The target is a TfoX/Sxy family protein from a Chloroflexota bacterium, and the sequence may be a single domain of it.

Target sequence: MPREMPKFTKTPPEVVAAFDGASPARSDIARKTMFSYPALFVNGNMFAFTFGPKIAVRLDETGRAKATKAGARRFEPMPGRPMGEYVEVPAKDMKGASLKRWIADGLAYAETLPAKTAKTKKTASKNTSKKANK

The binder is a 79-residue minibinder built mostly from strands and loops.

Starting design: DHYITIRVEEGQPDYFPNFPTLEHDGRRVRLRVEVVHDSDGRLLVGWRRLERSEWRMTFARPEEALDPGSTFIVPVVLD

Modelled complex:
Amino acid sequence: MPREMPKFTKTPPEVVAAFDGASPARSDIARKTMFSYPALFVNGNMFAFTFGPKIAVRLDETGRAKATKAGARRFEPMPGRPMGEYVEVPAKDMKGASLKRWIADGLAYAETLPAKTAKTKKTASKNTSKKANK
Amino acid sequence: DHYITIRVEEGQPDYFPNFPTLEHDGRRVRLRVEVVHDSDGRLLVGWRRLERSEWRMTFARPEEALDPGSTFIVPVVLD
Repeated sequence: MPREMPKFTKTPPEVVAAFDGASPARSDIARKTMFSYPALFVNGNMFAFTFGPKIAVRLDETGRAKATKAGARRFEPMPGRPMGEYVEVPAKDMKGASLKRWIADGLAYAETLPAKTAKTKKTASKNTSKKANK
Repeated sequence: DHYITIRVEEGQPDYFPNFPTLEHDGRRVRLRVEVVHDSDGRLLVGWRRLERSEWRMTFARPEEALDPGSTFIVPVVLD
């Protein structure tokens, strides 16, 4: 299990504004925060978020291949550790109609996924304090 | 040193918070823990003290993330 802890960096306000301006205006899309970063969900499936100065979107394998040909790279919350189905939006596309298209593509993929809903059980989290000798 | 244990259930939403309490220097410390999880077995875990805005994050990828009861240990360094 990795124990690396990347440094937290706030999303610049202009990136948050661009992200929110590019977000689809639908009542079935939930906006939440993830590590204080804006994130978008449809039927419990996350499909777009900011992460520090970057924006990531969720795409299927075909979409990721197309994105790579267009200059996008896989999103890495830590260097060398790509996060599954996410690609980083290229810097040239970080606002306006280009960003709207990226986010809409992520939404289109996420809509094909099975819905995820919170069930009656909470995720268990147990906390233990342990003294380390150093 | 401190750690938290995270258990991921099948059907868990891609994102969920938790608010554990730890004992540190004889005092209760409340944390916000956030977990990003999807069907591809990715797990990104972040935590912060409730009174602070700076997150500590780690990328944890369970080898078999879809297994019920998968358990991950996240070390927590309090200062």

In the starting model, the binder sat across several target strands and loops. Its Y15 packed on the target's K32, M34 and F41, and its side chain hydrogen-bonded to the backbone of T33. Nearby, the binder's D14 formed salt bridges with the target's R58 and K116. On a neighbouring strand, E34 packed on the target's F35 and its side chain hydrogen-bonded to that residue's backbone. V36 and L44 added nonpolar contacts around F35, while W55 and M57 both reached F8 and F35. F59 lay against P77, M78 and R81 in a target loop.

Every structure and every outcome described here was computed, not measured at the bench, so whether any of these designs truly binds is unknown. Each trial started from the best design so far.

Trial 1: Y3F + E34Y + V45T

This trial made three mutations on binder strands: Y3F, E34Y and V45T. Together they gave a large predicted loss, and the starting design stayed the best. Before the change, Y3 packed on the target's K130, E34 held F35 by packing and a side-chain hydrogen bond, and V45 sat only near F35. Afterwards the model could not place the binder reliably, so there were no new contacts to compare. Tyrosine at 34 is bulkier than glutamate and carries no charge, which may have mattered, but three mutations made at once cannot be told apart.

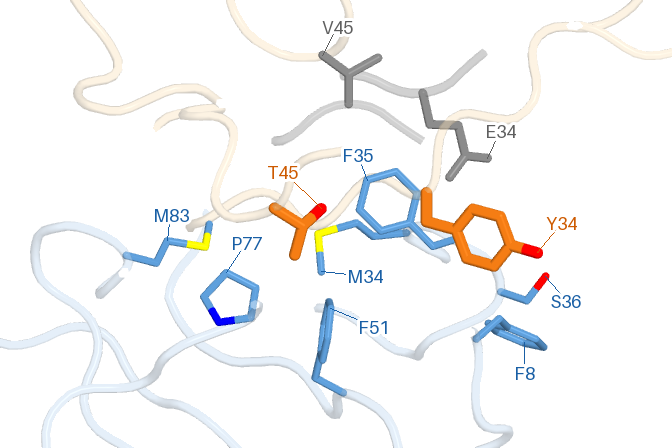
Close-up of E34Y and V45T, with the variant laid onto the earlier design's pose, old side chains in gray, new ones in orange, and target residues F8, M34, F35, S36, F51, P77 and M83 in blue. Dashes in these pictures mark polar contacts in a single prediction; only those that persist from model to model count as bonds in the text.

Trial 2: S53E

The mutation S53E fell in a binder loop. It brought a predicted gain and became part of the best design so far. S53 had only come near the target's F8, whereas E53 formed a salt bridge with K10. The likely reason is simple charge pairing: a negative side chain was placed within reach of a positive one. Other contacts changed too. V36 now packed on M46, D38 packed on M83, and the S39 side chain hydrogen-bonded to the backbone of E85, while Y3 no longer packed on K130.

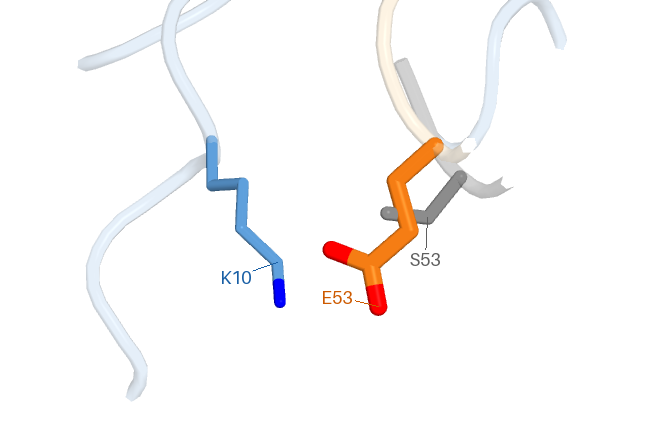
Close-up of S53E with the target's K10.

Trial 3: Y15L

Here the tyrosine on the binder's second strand was replaced: Y15L. The result was a large predicted loss, and Y15 was kept. Y15 had packed on the target's K32, M34 and F41 while its side chain hydrogen-bonded to the backbone of T33. With leucine, the model no longer gave a placement worth trusting. Leucine is nonpolar and could still pack, but it has no group to make that hydrogen bond, which probably contributed to the loss.

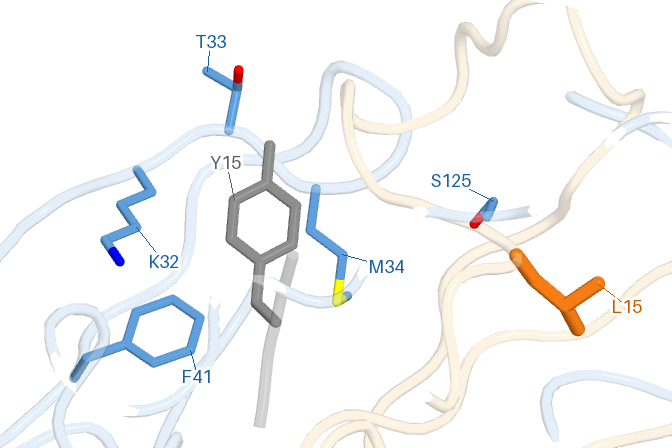
Close-up of Y15L, with the variant laid onto the earlier design's pose, and target residues K32, T33, M34, F41 and S125.

Trial 4: F59P

F59P changed a residue on the binder's sixth strand. It was a predicted loss, so F59 stayed. The phenylalanine had packed on the target's P77 and R81; the proline only came near M78 and R81. Proline is smaller and has no aromatic ring, so it probably covered this loop less well. M57 gained packing on F8, but D14 no longer packed on K116, E53 lost its salt bridge with K10, and E54 lost its packing on F8.

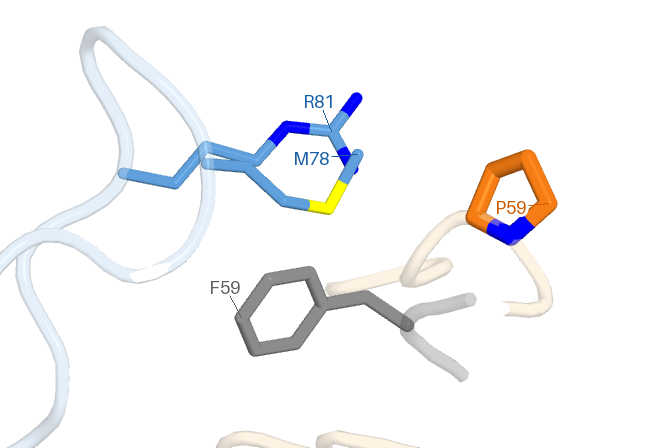
Close-up of F59P, with the old binder laid onto the new pose, and target residues M78 and R81.

Trial 5: D38Y

The mutation D38Y was made in a loop beside the target's M83. It produced a predicted loss and was dropped. Both the aspartate and the tyrosine packed on M83, so the local contact survived. The binder as a whole shifted, however: V36 stopped packing on M46 and the S39 side chain lost its hydrogen bond to the backbone of E85, though F16 gained packing on T123 and M57 on F8. Perhaps the much larger tyrosine did not fit without moving its neighbours.

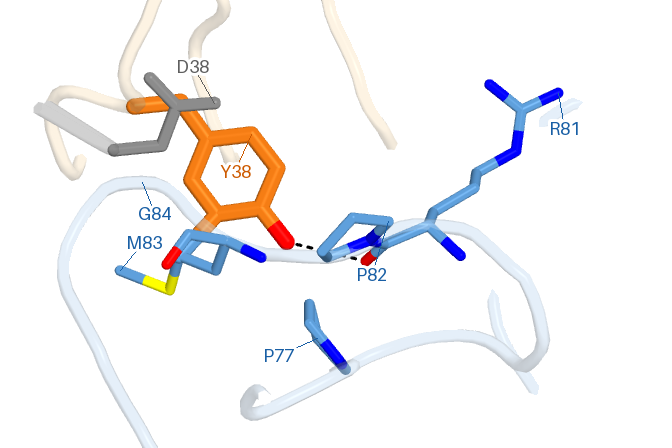
Close-up of D38Y with target residues P77, R81, P82, M83 and G84.

Trial 6: E34Y

E34Y was now tried by itself. It gave a large predicted loss, and E34 was retained. As before, the glutamate packed on the target's F35 and its side chain hydrogen-bonded to the backbone there, and with tyrosine the model again found no dependable placement. This trial shows that E34Y alone was enough for a large loss. It does not clear Y3F or V45T, which were never tested separately. Tyrosine's extra size, its missing charge, or both may be to blame.

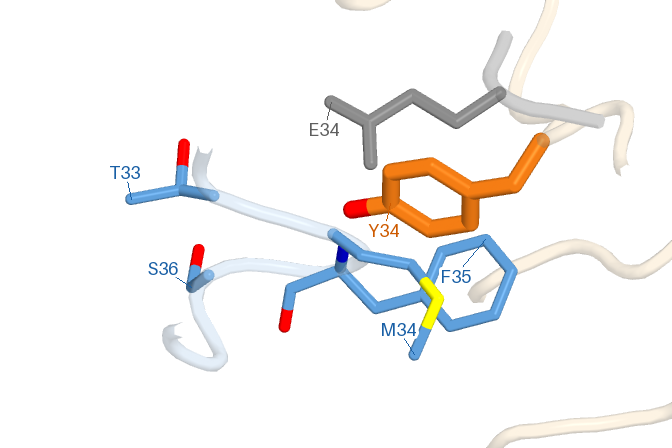
Close-up of E34Y, with the variant laid onto the earlier design's pose, and target residues T33, M34, F35 and S36.

Trial 7: I4T

I4T replaced a nonpolar residue on the binder's first strand with a smaller polar one. This too was a predicted loss, and I4 remained. Neither side chain made a lasting contact with the target. The one recorded change was elsewhere, where the D38 side chain gained a hydrogen bond to the backbone of the target's G84. Since nothing was seen to be lost, the contacts do not explain the outcome.

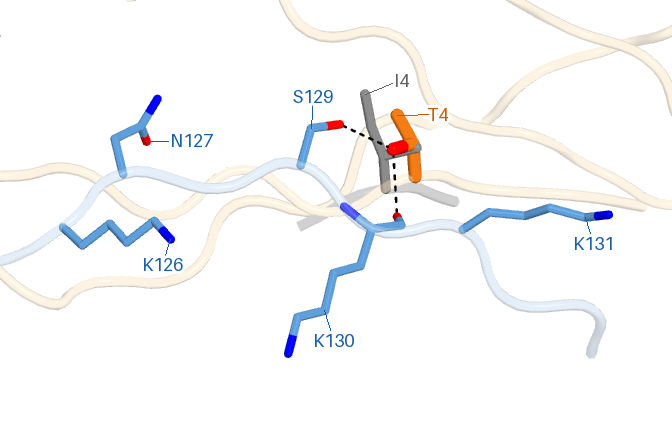
Close-up of I4T with target residues K126, N127, S129, K130 and K131.

Trial 8: E10D + E34S + D40R

Three mutations were combined: E10D, E34S and D40R. The set gave a large predicted loss, and none was kept. S34 still packed on the target's F35 but no longer hydrogen-bonded to its backbone. R40 still packed on G84, yet it now sat close to the target's R64, where like charges should repel. D10 only came near T120 and K121. Elsewhere, D14 lost its packing on K116 and Y15 its packing on K32, while V36 gained packing on M83. The shares of the three mutations cannot be separated.

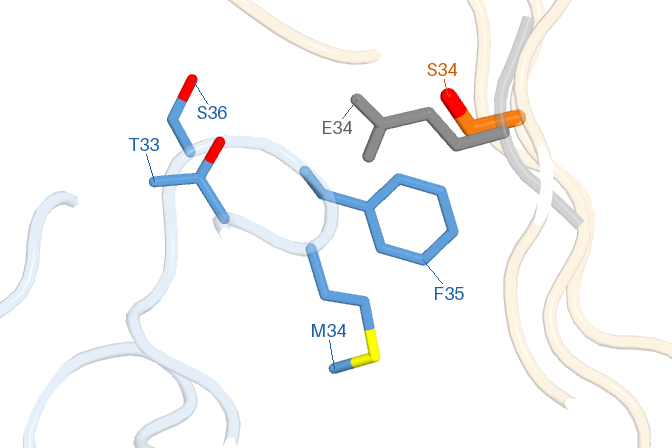
Close-up of E34S with target residues T33, M34, F35 and S36.

Trial 9: D38A

D38A returned to the loop position near M83. It was a predicted gain, and A38 was carried forward. Alanine packed on the target's M83 just as aspartate had. The D40 side chain gained a hydrogen bond to the backbone of G84, while V36 lost its packing on F35 and E54 its packing on F8. A small, uncharged side chain may simply suit a nonpolar methionine. That reading also fits D38Y, which removed the charge but added bulk.

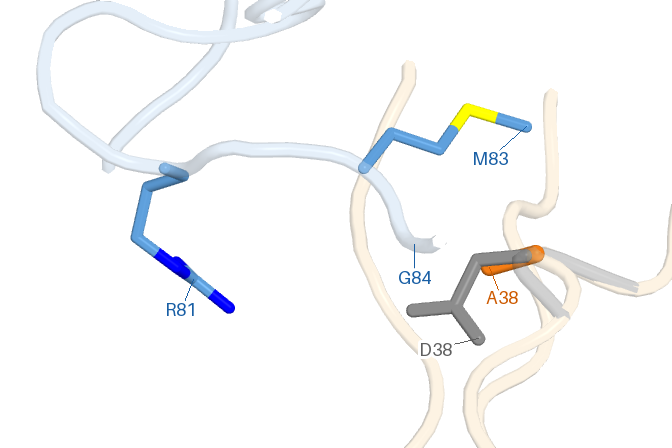
Close-up of D38A with target residues R81, M83 and G84.

Trial 10: E53N

E53N swapped the loop glutamate for a polar residue of similar shape but no charge. A large predicted loss followed, and E53 was kept. The glutamate had formed a salt bridge with the target's K10, which asparagine cannot do. With N53 the model gave no trustworthy placement. Losing the charge pair is a plausible part of the answer, but not all of it, because the earlier S53 was also uncharged and its design was still placed.

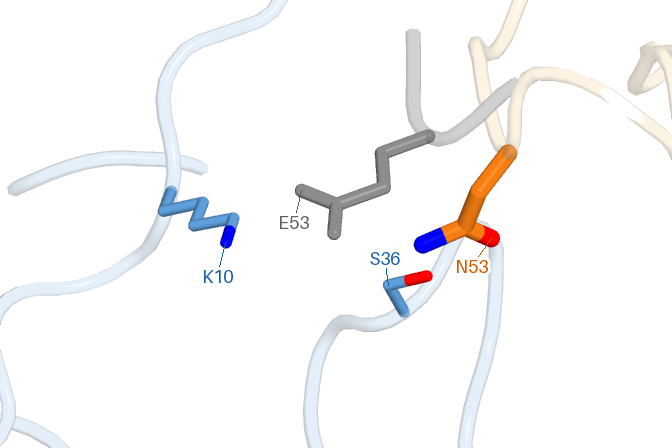
Close-up of E53N, with the variant laid onto the earlier design's pose, and target residues K10 and S36.

Trial 11: S39P

The mutation S39P was made in the loop facing the target's E85. The outcome was a predicted loss, leaving S39 in place. The serine side chain had hydrogen-bonded to the backbone of E85 and packed on that residue. Proline packed more widely, on R58, G84, E85 and Y86, but its side chain cannot hydrogen-bond. Y15 and E34 gained packing on M34, and V36 on F35; D14 lost its packing on F41 and N45, and L44 on M83. The lost polar contact may have outweighed the added packing.

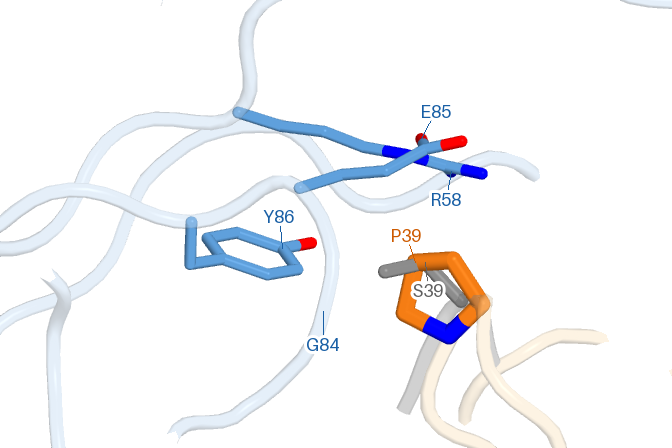
Close-up of S39P with target residues R58, G84, E85 and Y86.

Trial 12: P20A + E34P + F59Y

This trial joined P20A, E34P and F59Y. It ended in a large predicted loss, and all three were discarded. P20 had only been near the target's N127. E34 had its usual packing and hydrogen bond at F35, and F59 packed on P77, M78, R81 and M83. The model then found no reliable placement. Proline at 34 could not replace the glutamate's side-chain hydrogen bond, which may have contributed, but the trial cannot assign blame.

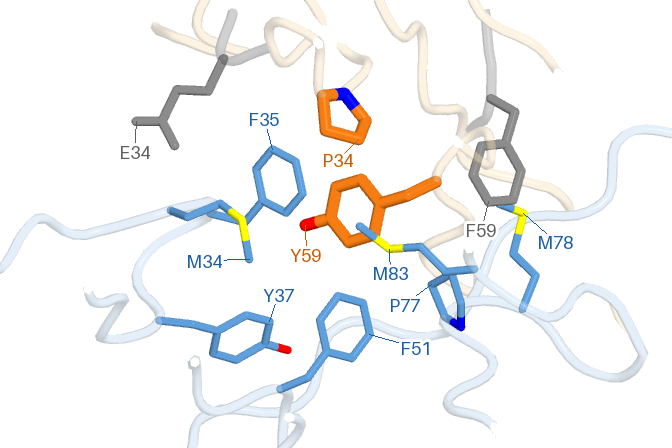
Close-up of F59Y and E34P, with the variant laid onto the earlier design's pose, and target residues M34, F35, Y37, F51, P77, M78 and M83.

Trial 13: R52S + M57A + A60M

R52S, M57A and A60M were introduced together. They gave a predicted gain, and all three joined the best design so far. M57 had packed on the target's F35 and F51; A57 instead packed on M5 and F8 and formed a backbone-to-backbone hydrogen bond with M5. The smaller side chain may have let M5 come closer. Position 52 touched nothing steadily before or after, and M60 only came near R3 and R81. L44 gained M5 but lost M83, Y15 gained M34, V36 gained F35, and D14 lost its packing on F41 and K116. The gain belongs to the set, not to any one member.

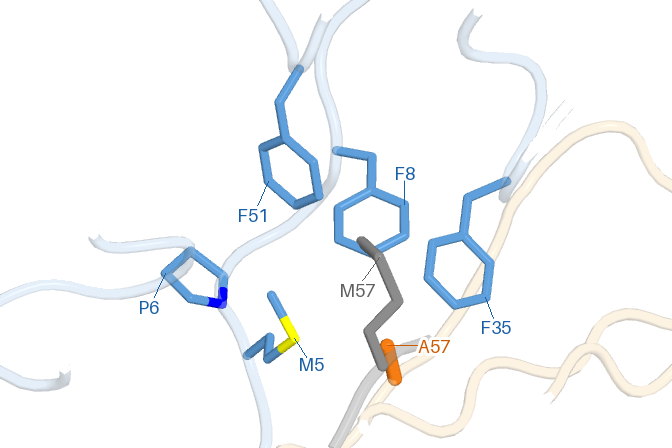
Close-up of M57A with target residues M5, P6, F8, F35 and F51.

Trial 14: E9Y + E10K + T21I

The mutations here were E9Y, E10K and T21I. They amounted to a predicted loss and were not kept. Y9 packed on the target's K119 and its side chain hydrogen-bonded to the backbone there, where E9 had only been near T123. K10 made no steady contact, and I21 only came near N127 and T128. G11 gained a backbone-to-backbone hydrogen bond with T117. Meanwhile L44 lost its packing on P77, and F59 lost backbone hydrogen bonds to R3 and R81. The new contacts perhaps did not repay those losses.

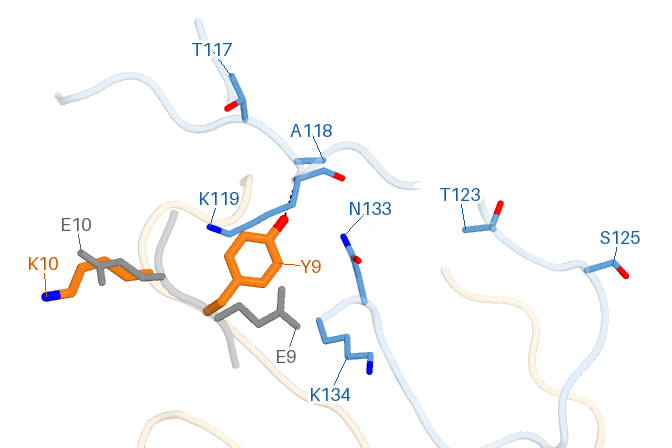
Close-up of E9Y and E10K with target residues T117, A118, K119, T123, S125, N133 and K134.

Trial 15: F16N + W55L + F59W

F16N, W55L and F59W changed three aromatic residues at once. The predicted loss was large, and all three originals stayed. L55 still packed on the target's F8 and F35 but, being nonpolar, lost the side-chain hydrogen bond to S36. W59 packed on P77 and M78, without F59's contacts to M5, R81 and M83 or its backbone hydrogen bonds to R3 and R81. Position 16 had no steady contact either way. The binder also shifted, costing D40 its hydrogen bond at G84, L44 its packing on M5, and E54 its salt bridge with K7. No single mutation can be held responsible.

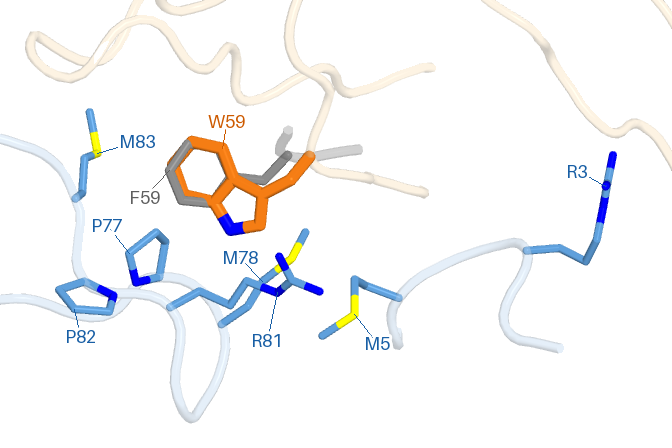
Close-up of F59W with target residues R3, M5, P77, M78, R81, P82 and M83.

Trial 16: F16W

F16W exchanged one aromatic side chain for a larger one. It was a large predicted loss, and F16 was kept. Neither residue held a steady contact with the target. G11 gained backbone-to-backbone hydrogen bonds with T117 and A118, and P13 packed on G44; L44 lost its packing on P77, and F59 lost its packing on M5 and its backbone hydrogen bond to R81. These mixed changes do not clearly account for so large a loss.

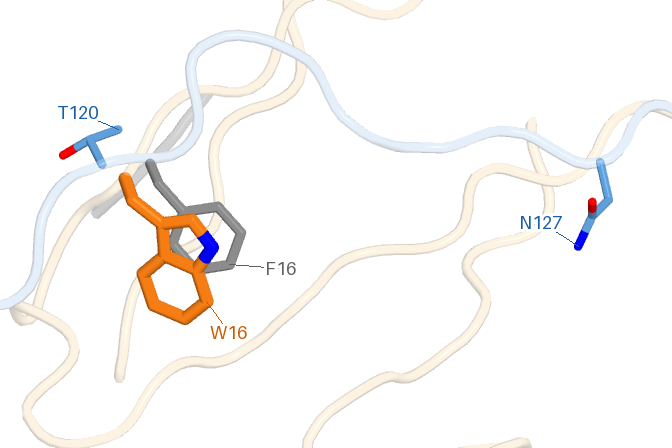
Close-up of F16W with target residues T120 and N127.

Trial 17: E54F

E54F replaced a charged loop residue with an aromatic one. The predicted loss was again large, and E54 remained. The glutamate had formed a salt bridge with the target's K7; the phenylalanine packed on K7 but could not pair with its charge, a likely part of the cost. R56 also lost its salt bridge with E4, A57 its backbone hydrogen bond with M5, and L44 its packing on M5. The W55 side chain gained a hydrogen bond to the backbone of F35.

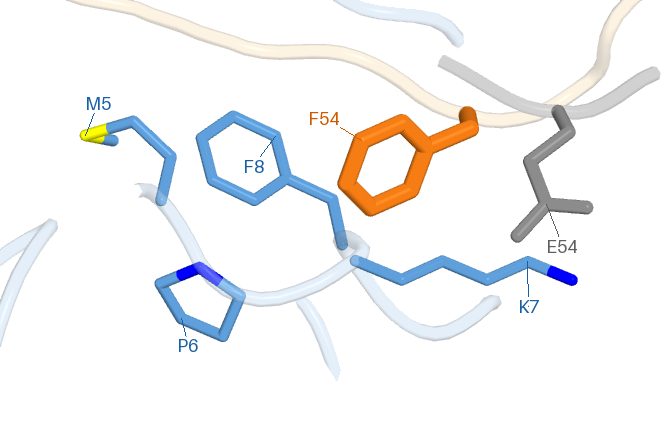
Close-up of E54F with target residues M5, P6, K7 and F8.

Trial 18: G46F

G46F put a large aromatic side chain where there had been none. It led to a large predicted loss, and G46 was kept. G46 had only been near the target's F35, while F46 packed on F8, F35 and F51. Yet L44 lost F35, though it gained M83, E54 lost its salt bridge with K7, and W55 its hydrogen bond to S36. The added bulk probably disturbed its neighbours more than its own contacts helped.

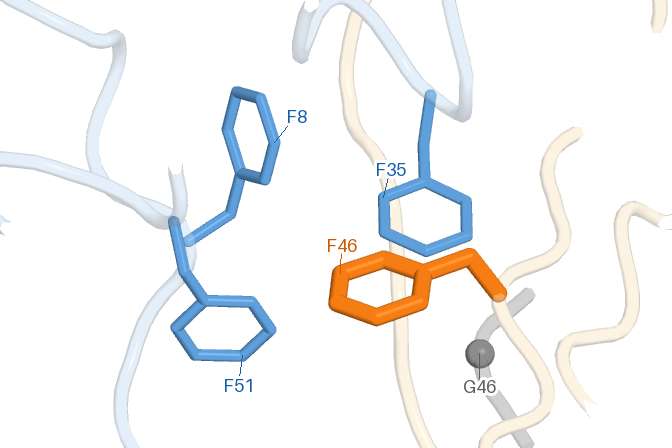
Close-up of G46F with target residues F8, F35 and F51.

The final design

The overall best was the design from trial 13, which carries S53E, D38A, R52S, M57A and A60M. It showed a large predicted gain over the starting design, and the model placed it with confidence.

Final design: DHYITIRVEEGQPDYFPNFPTLEHDGRRVRLRVEVVHASDGRLLVGWRRLESEEWRATFMRPEEALDPGSTFIVPVVLD

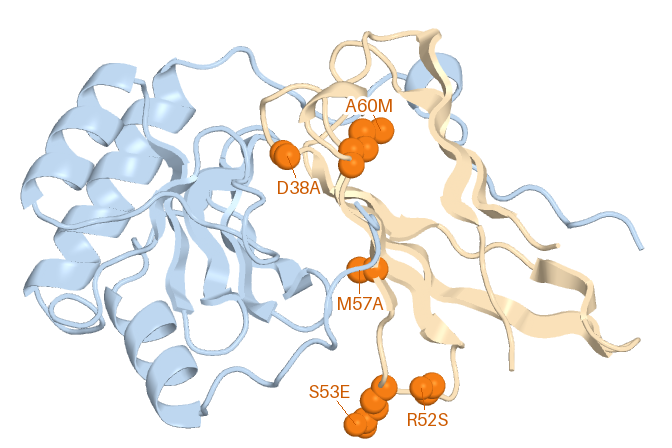
The whole final complex, with the target in pale blue, the binder in pale orange, and the side chains that differ from the start as orange spheres.

What this target wants from a binder

The predictions favor a binder that combines nonpolar packing around the target's F8, M34 and F35 with well-placed charges and hydrogen bonds at the edges. At position 15, they favor a tyrosine, which packs and hydrogen-bonds at once; leucine was the only alternative tried. At 34, they favor glutamate. Tyrosine failed there by itself, and serine and proline appeared only in losing sets.

Near the target's lysines, acidic side chains did best: E54 facing K7, and E53, which paired with K10 when it was introduced. D14, which was never mutated, holds R58 and K116 in the final model. An arginine at 40, close to the target's R64, is best avoided, though it was tested only alongside other mutations.

By M83, a small uncharged residue at 38 was favored over both aspartate and tyrosine. Serine at 39 was favored over proline, and glycine at 46 over phenylalanine. Along the P77 to M83 loop, phenylalanine at 59 is the safest choice: proline alone was a loss, while tyrosine and tryptophan lost only in company. Tryptophan at 55 rests on similarly shared evidence. Alanine at 57 looks promising, but its gain came together with R52S and A60M.

Finally, I4 and F16 are best left alone, even though the contacts do not say why. More contact was not always better: several losing mutations packed on the target well but cost the binder contacts elsewhere.